The target was methylated-DNA--protein-cysteine methyltransferase from Actinomycetes, or possibly one domain of it.

Target sequence: MTLVRTVLDAPAPIGALTLGVTETGLAVVAFGRRPEVVERAAARLGESLADGDGGAAAAQLTEYLAGTRRVFDVPLDWSLTAGSQRRVLETLYDTVPFGATATYGQLAARSGLGRAHTAARGVGSIMGSNPLPVVVPCHRVLGSDTLGGFGGGRATKEWLLALEGVLTPALDLGPL

Starting nanobody, numbered sequentially rather than by an antibody scheme: EVQLVESGGGLVQAGGSLRLSCVASGIDDISFVMAWYRQPPGNERDWVATIVNEVTFYADSVKGRFTVSRDNAKNTLYLQMNSLEPEDTATYYCWDVGRHIWGQGTLVTVSS

Folding the sequences together gives this model.
């Protein structure tokens, strides 16, 4: 199988996304012009790497970032995820739609990790390792009183939430 | 037929102010995501500001000096530019991100 890499232009401040698509579906998204992230993904999957267009995944991400799409219906390739990480990410994908949010604790409980503080911290770590941000919506996961962290940076999280109608100017971004 | 027309550019001395307008025709409302870009002479287009509904984002070089706003009743996007510097000299472009339509641009020249 081949992992097809493409760079998708996005409105600033996001600027760009780098995608990796397999025959199964969208497998990796990185913020910025980050071809090395997709190279590492190909090595982890034992797949060939090629440059090309991103097909329906690139088109739908373009529409979403422009504010004209709310729901993705492209196939996902979950092969870069495993174990409880995959379970949490699938729960997030299935249960937190466009314009909604969840806390780290809520997602932990929904994913069967329990309600202890260690479970919520585990979800936070999983959000940081999400290989499919934007489409698997880790930007929608917040702290109880804070915006929480985000791998793409604070401005990108704030922008994605604004795009979805979440009132980000009133949110405390908290320490990064 | 949808068109974006920028206006309000011109020659201004350093330290001065200008307000740019971008008026849309052929549509009921400008898109949820709108942006300003600028192209300095002989250079590529640089991002200036983005507005997502009412939430604004700015390039570091213009933060605190420029303000983007929208008036949906008039189908108009604005850029208030204060404390202008010679480095702000450029053709300024409005972008309706949702429709993927650019305006034709308005020239701003800031003299010393």
């Amino acid at each position: 199988m081949t992992l097809v890499r493409t760079v998708l232009d996005a409105p600033a401040p996001i600027g760009a996304l780098t995608l990796g698509v397999t025959e199964t579906g969208l497998a990796v998204v990185a913020f910025g012009r980050r071809p090395e992230v997709v190279e590492r993904a190909a090595a982890r999957l034992g797949e060939s790497l090629a440059d090309g267009d991103g097909g329906a995944a690139a088109a739908q991400l373009t529409e979403y970032l422009a504010g004209t799409r709310r729901v993705f219906d492209v196939p996902l390739d979950w092969s870069l995820t495993a174990g409880s990480q995959r379970r949490v990410l699938e729960t997030l994908y299935d249960t937190v739609p466009f314009g909604a949010t969840a806390t780290y604790g809520q997602l932990a409980a929904r994913s069967g990790l329990g309600r202890a503080h260690t479970a919520a911290r585990g979800v936070g770590s999983i959000m940081g390792s999400n290989p499919l941000p934007v489409v698997v919506p880790c930007h929608r996961v917040l702290g109880s009183d804070t915006l929480g962290g985000f791998g793409g940076g604070r401005a990108t999280k704030e922008w994605l939430l604004a795009l979805e109608g979440v009132l980000t100017p009133a949110l405390d971004l908290g320490p990064l | 037929e949808v068109q974006l027309v920028e206006s309000g550019g011109g020659l201004v001395q350093a330290g001065g102010s200008l307000r740019l307008s971008c008026v849309a025709s052929g549509i009921d409302d400008i898109s949820f995501v709108m942006a300003w870009y600028r192209q300095p002479p002989g250079n590529e287009r640089d991002w200036v500001a983005t507005i997502v509904n009412e939430v604004t984002f700015y390039a570091d070089s213009v933060k605190g000096r420029f303000t983007v706003s929208r008036d949906n009743a008039k189908n108009t996007l604005y850029l208030q530019m204060n404390s202008l510097e010679p480095e702000d000299t450029a053709t300024y472009y409005c972008w309706d991100v949702g429709r993927h339509i650019w305006g034709q641009g308005t020239l701003v020249t800031v003299s010393s």

All structures and binding effects described here came from computation, not measurement.

Should the binder acquire T56P, the prediction ran, recognition of the target would improve. This CDR2 position made no lasting contact as either threonine or proline, but the neighboring F57 gained contact with the target's A162 and lost it with P13. Proline restricts the backbone and may have helped set the loop's shape. The variant became the baseline.

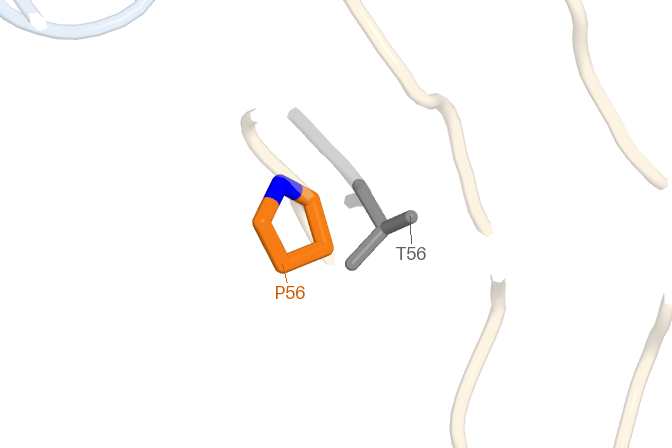
The T56P site, with no target residue near enough to draw; close-ups show old side chains in gray, new ones in orange and target residues in blue. The close-ups each come from a single predicted structure, whose polar contacts are dashed; only those that persist from model to model count as bonds in the text.

Carrying N53L, the binder formed a predicted interaction far weaker than that of the baseline. N53, in CDR2, had no steady partner on the target, and the variant could not be placed reliably, so contacts did not explain the loss. Leucine lacks the hydrogen-bonding amide of asparagine, which may have mattered to the loop. N53 was retained.

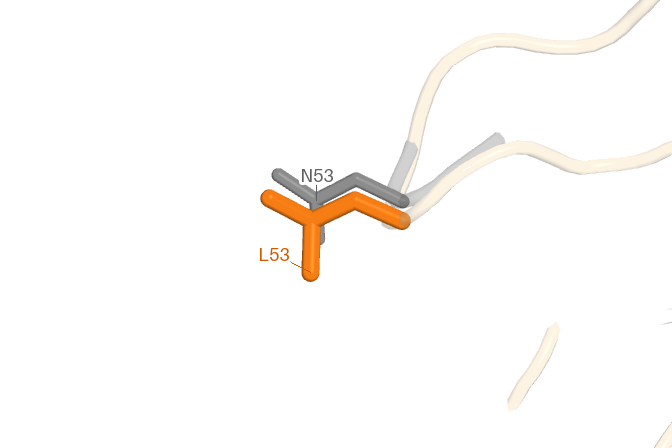
The N53L site, with no target residue within drawing range.

For predicted binding, V52Y was very harmful. The binder's V52, also in CDR2, had rested against W159, A162 and L163, a hydrophobic patch on a target helix. With tyrosine, no dependable binding mode emerged. The large ring probably did not fit a space suited to valine, and the mutation was dropped.

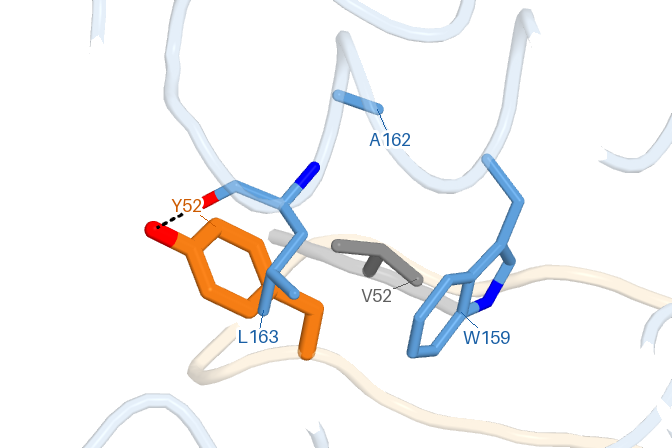
V52Y beside the target's W159, A162 and L163.

In the variant combining D28T and S31P, the modelled bond with the target was far weaker than in the baseline. Neither CDR1 residue had engaged the target consistently, and the variant's placement was uncertain. Losing a charge or constraining the backbone might have disturbed the loop, but the effects could not be separated. Neither mutation was kept.

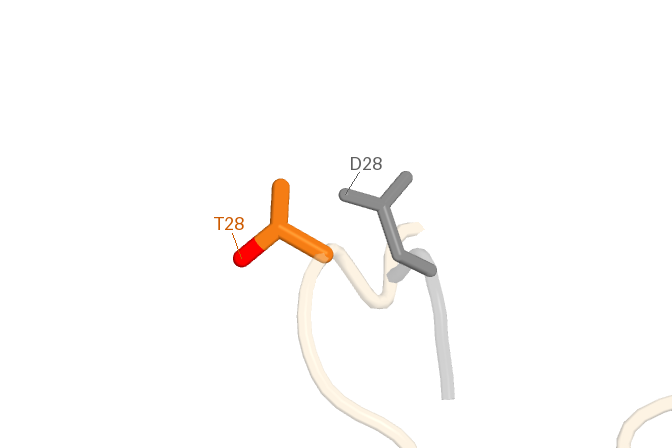
D28T in the variant laid onto the earlier design's pose, with no target residue close enough to appear.

For the F32P variant, expected binding was far stronger than the baseline's. In CDR1, phenylalanine had leaned on the target's L163, whereas proline lay against G67, in a target loop. The binder's V33 now reached the target's W159, and its N53 formed hydrogen bonds to the backbone of A162 and L163. Replacing the bulky ring with a compact, rigid residue plausibly let both binder loops settle against the helix. This variant became the baseline.

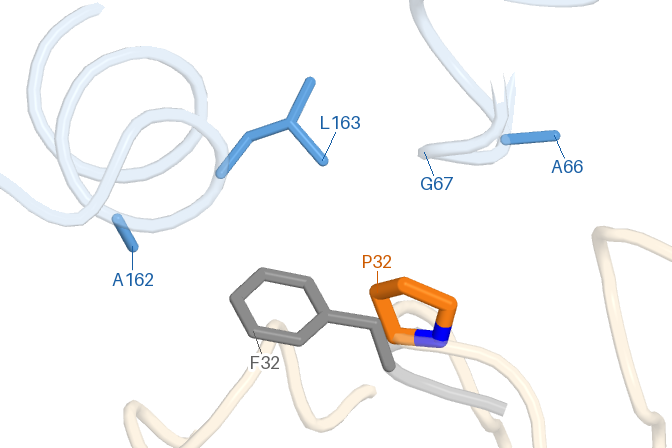
F32P with the target's A66, G67, A162 and L163.

After V52G and F57S together, the binder was expected to bind much more loosely. These CDR2 side chains had covered much of the site: V52 met the target's W159, A162 and L163, while F57 lay against residues including E158 and W159. Glycine and serine offered little nonpolar surface in return, which may explain why no convincing complex was found. Neither mutation could be blamed individually, and both were discarded.

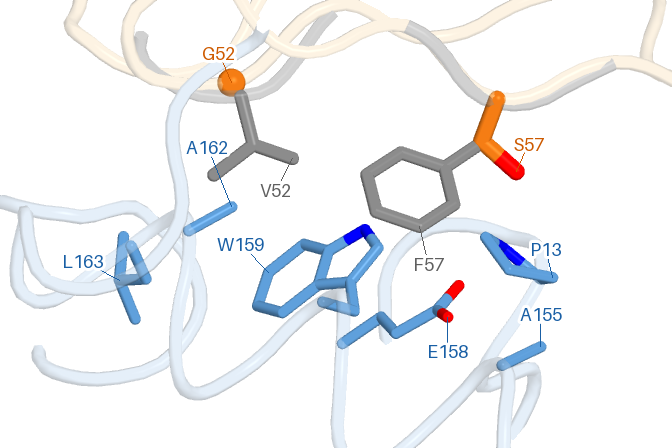
V52G and F57S, laid onto the earlier design's pose, with the target's P13, A155, E158, W159, A162 and L163.

Should G98A be introduced, recognition of the target was predicted to improve. This CDR3 position only grazed the target's A66 and T68, both before and after, so the contacts gave no clear explanation. Alanine may have steadied the backbone while adding a methyl group small enough for the edge of the interface. The mutation joined the baseline.

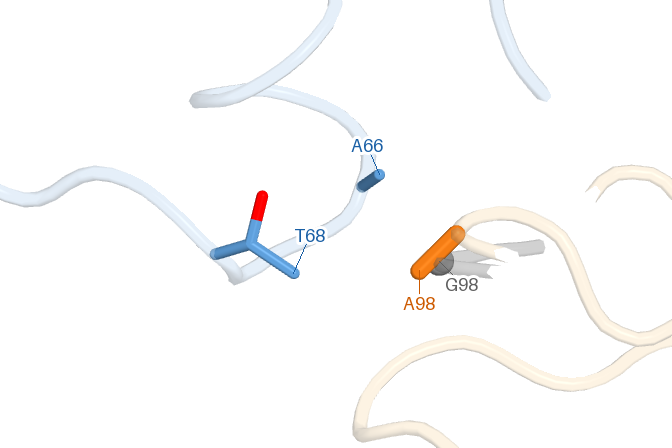
G98A near the target's A66 and T68.

Carrying V97Y, the binder formed a predicted interaction that roughly matched the baseline's. Valine in CDR3 had touched the target's P11 and A66. Tyrosine kept these contacts, extended to A10 and L65, and hydrogen-bonded to the backbone of D9. The broader footprint brought no evident gain, perhaps because accommodating the ring and removing water from its hydroxyl offset the benefit. The baseline kept valine.

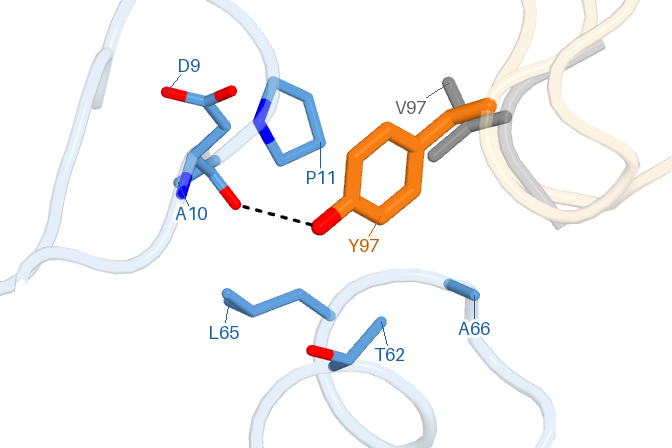
V97Y among the target's D9, A10, P11, T62, L65 and A66.

For modelled binding, F57L was severely harmful. In the baseline, the CDR2 phenylalanine spanned the target's P13, E158, W159 and A162, but leucine reached only W159. The binder's V33 also lost the target's P11 and W159, and N53 lost its hydrogen bond to A162. A new hydrogen bond from the binder's Y37 to the backbone of target A12 did not compensate. Hydrophobicity alone seemed insufficient here, where a broad, flat ring could bridge loop and helix. F57 stayed.

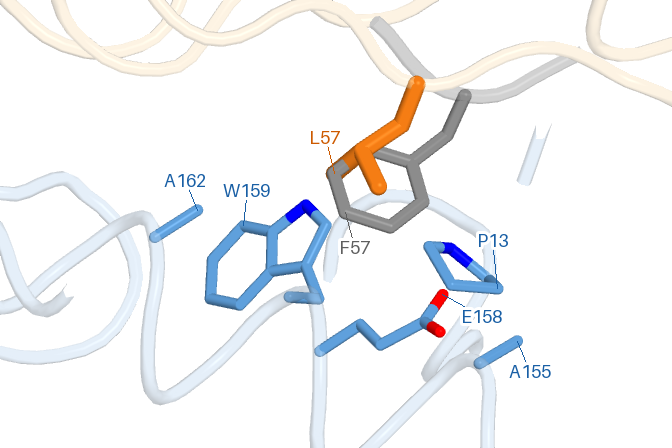
F57L facing the target's P13, A155, E158, W159 and A162.

In the V33F variant, the computed bond with the target was much weaker than in the baseline. Phenylalanine at this CDR1 position met the same target residues as valine: P11, A66 and W159. The losses came elsewhere, as the binder's P32 left G67, V55 left T168, and N53 gave up its hydrogen bond to L163. The larger side chain appeared to act as a wedge, holding other parts of the binder away. It was not adopted.

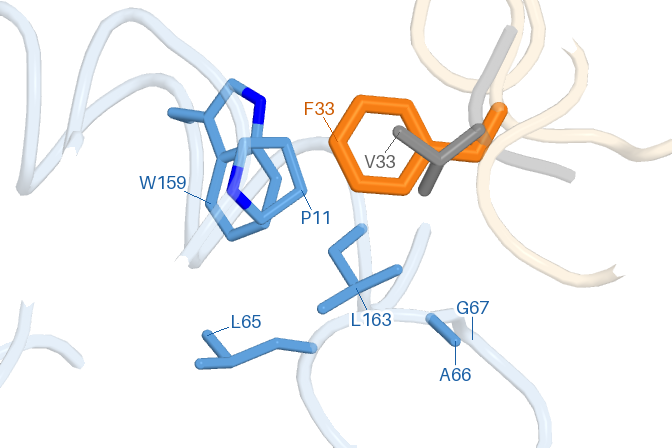
V33F with the target's P11, L65, A66, G67, W159 and L163.

For the V52M variant, expected binding was far weaker than the baseline's. Methionine preserved this CDR2 position's contacts with the target's W159, A162 and L163, and the binder's W95 gained A10 and P11. However, the binder's N53 lost its hydrogen bonds to the helix backbone, and V33 lost the target's P11. As with tyrosine, a longer side chain was probably too much for this snug site, and valine remained.

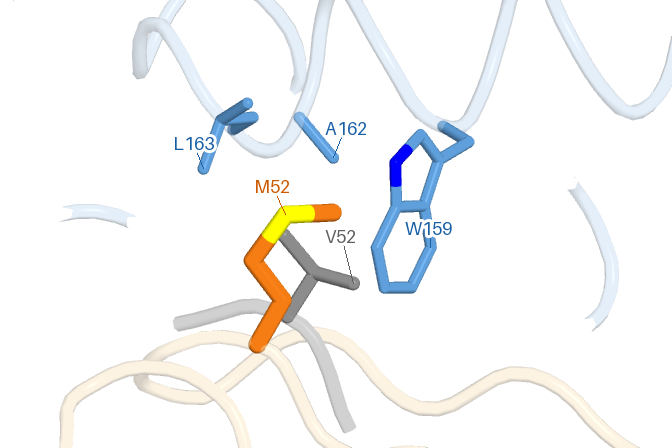
V52M against the target's W159, A162 and L163.

After A98S, the binder was predicted to bind more loosely. Serine, like alanine, made only glancing contact from CDR3 with the target's A66 and T68, so the contacts did not account for the difference. Its hydroxyl may have been partly shielded from water without finding a hydrogen-bond partner. Alanine was retained.

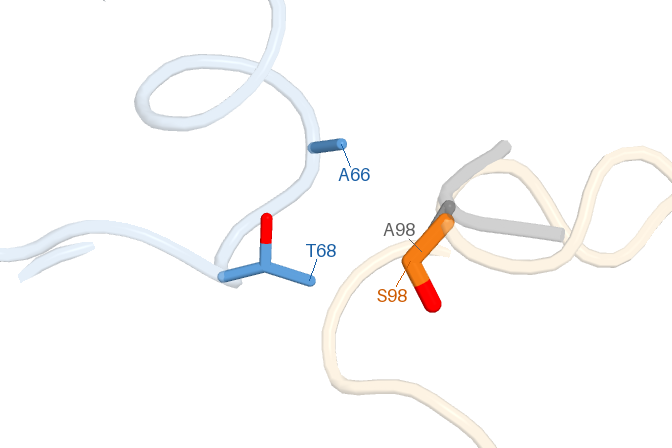
A98S near the target's A66 and T68.

Should V97A and H100N be made together, recognition of the target was expected to improve. In CDR3, the shorter A97 kept contact with the target's A66 but released P11, which the binder's W95 now touched. Position 100 had no persistent contact as histidine or asparagine. Trimming valine may have made room for the tryptophan, although neither mutation was tested alone and the credit could not be assigned. Both entered the baseline.

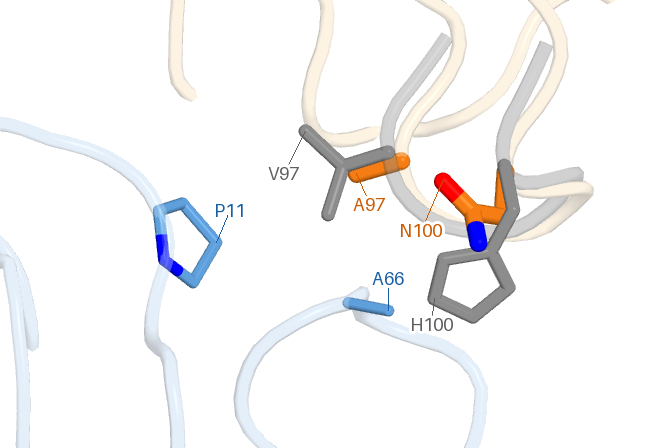
V97A and H100N, shown with the target's P11 and A66.

Carrying S31A, the binder formed a modelled interaction about equal to the baseline's. The CDR1 serine had merely brushed the target's A66, and alanine made no steady contact. The hydroxyl apparently contributed little at this peripheral position, and the baseline was left unchanged.

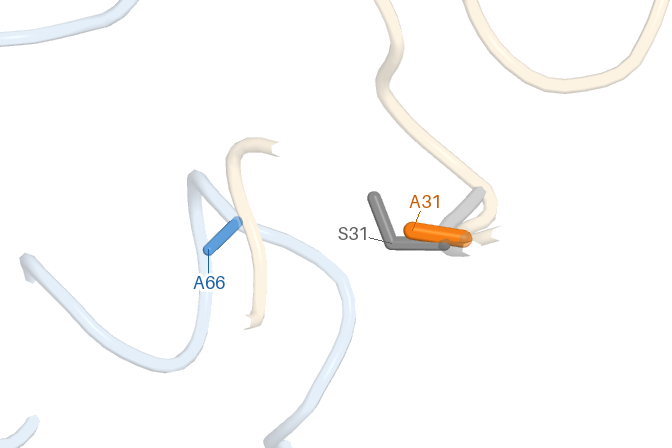
S31A near the target's A66.

For predicted binding, A98F was strongly harmful. Phenylalanine turned the light CDR3 contact with the target's A66 and T68 into firm packing, but in CDR2 the binder's E54 lost the target's P169 and V55 lost T168. The ring may have shifted the binder or that target loop, gaining local contact at the expense of the wider fit. The mutation was not carried forward.

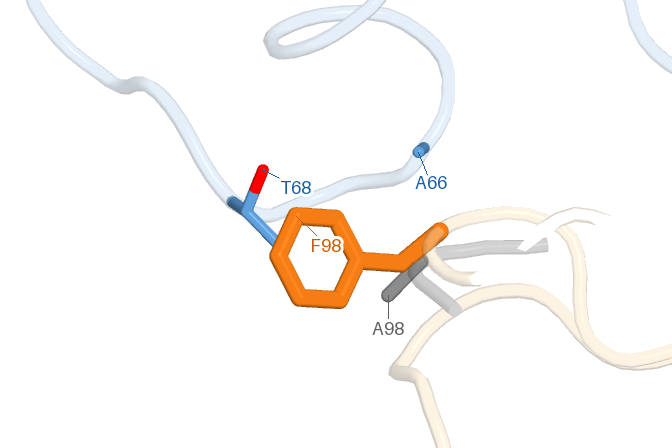
A98F against the target's A66 and T68.

The best design overall carried F32P, T56P, V97A, G98A and H100N. It was predicted to bind far better than the starting nanobody, and its interface was modelled with confidence.

Final sequence: EVQLVESGGGLVQAGGSLRLSCVASGIDDISPVMAWYRQPPGNERDWVATIVNEVPFYADSVKGRFTVSRDNAKNTLYLQMNSLEPEDTATYYCWDAARNIWGQGTLVTVSS

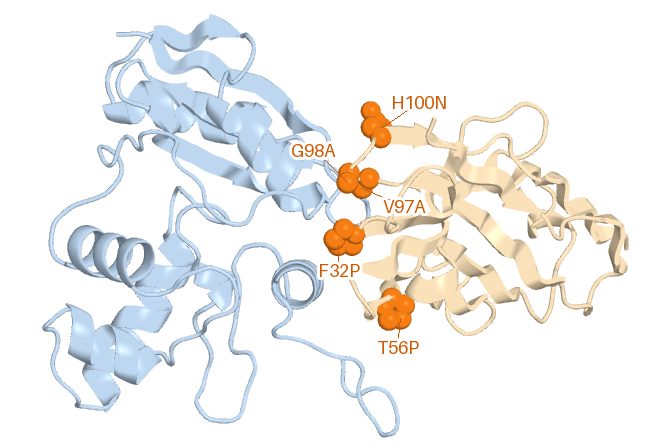
The whole final complex, with the target in pale blue, the binder in pale orange and side chains that differ from the start as orange spheres.

Against this target, the predictions favored a close, largely nonpolar fit to the helix bearing W159, A162 and L163. On the binder, that meant compact valines at positions 33 and 52 and an aromatic ring at 57, spanning the target's P13, E158 and W159. The binder's W47 and W95 covered the target loop from P11 to P13, while E54 and V55 met P169 and T168, respectively. Hydrogen bonds went to the target's backbone, from the binder's T50 to A12 and from N53 to A162 and L163.

The predictions also favored proline at binder positions 32 and 56 and alanine at 98. Position 97 was more permissive, accepting tyrosine and, alongside N100, alanine. They disfavored larger residues at 33 and 52, leucine at 53 or 57, and a hydroxyl or bulky ring at 98. Above all, they favored preserving the fit of the whole interface: added bulk that kept or improved its own contacts repeatedly cost the binder contacts elsewhere.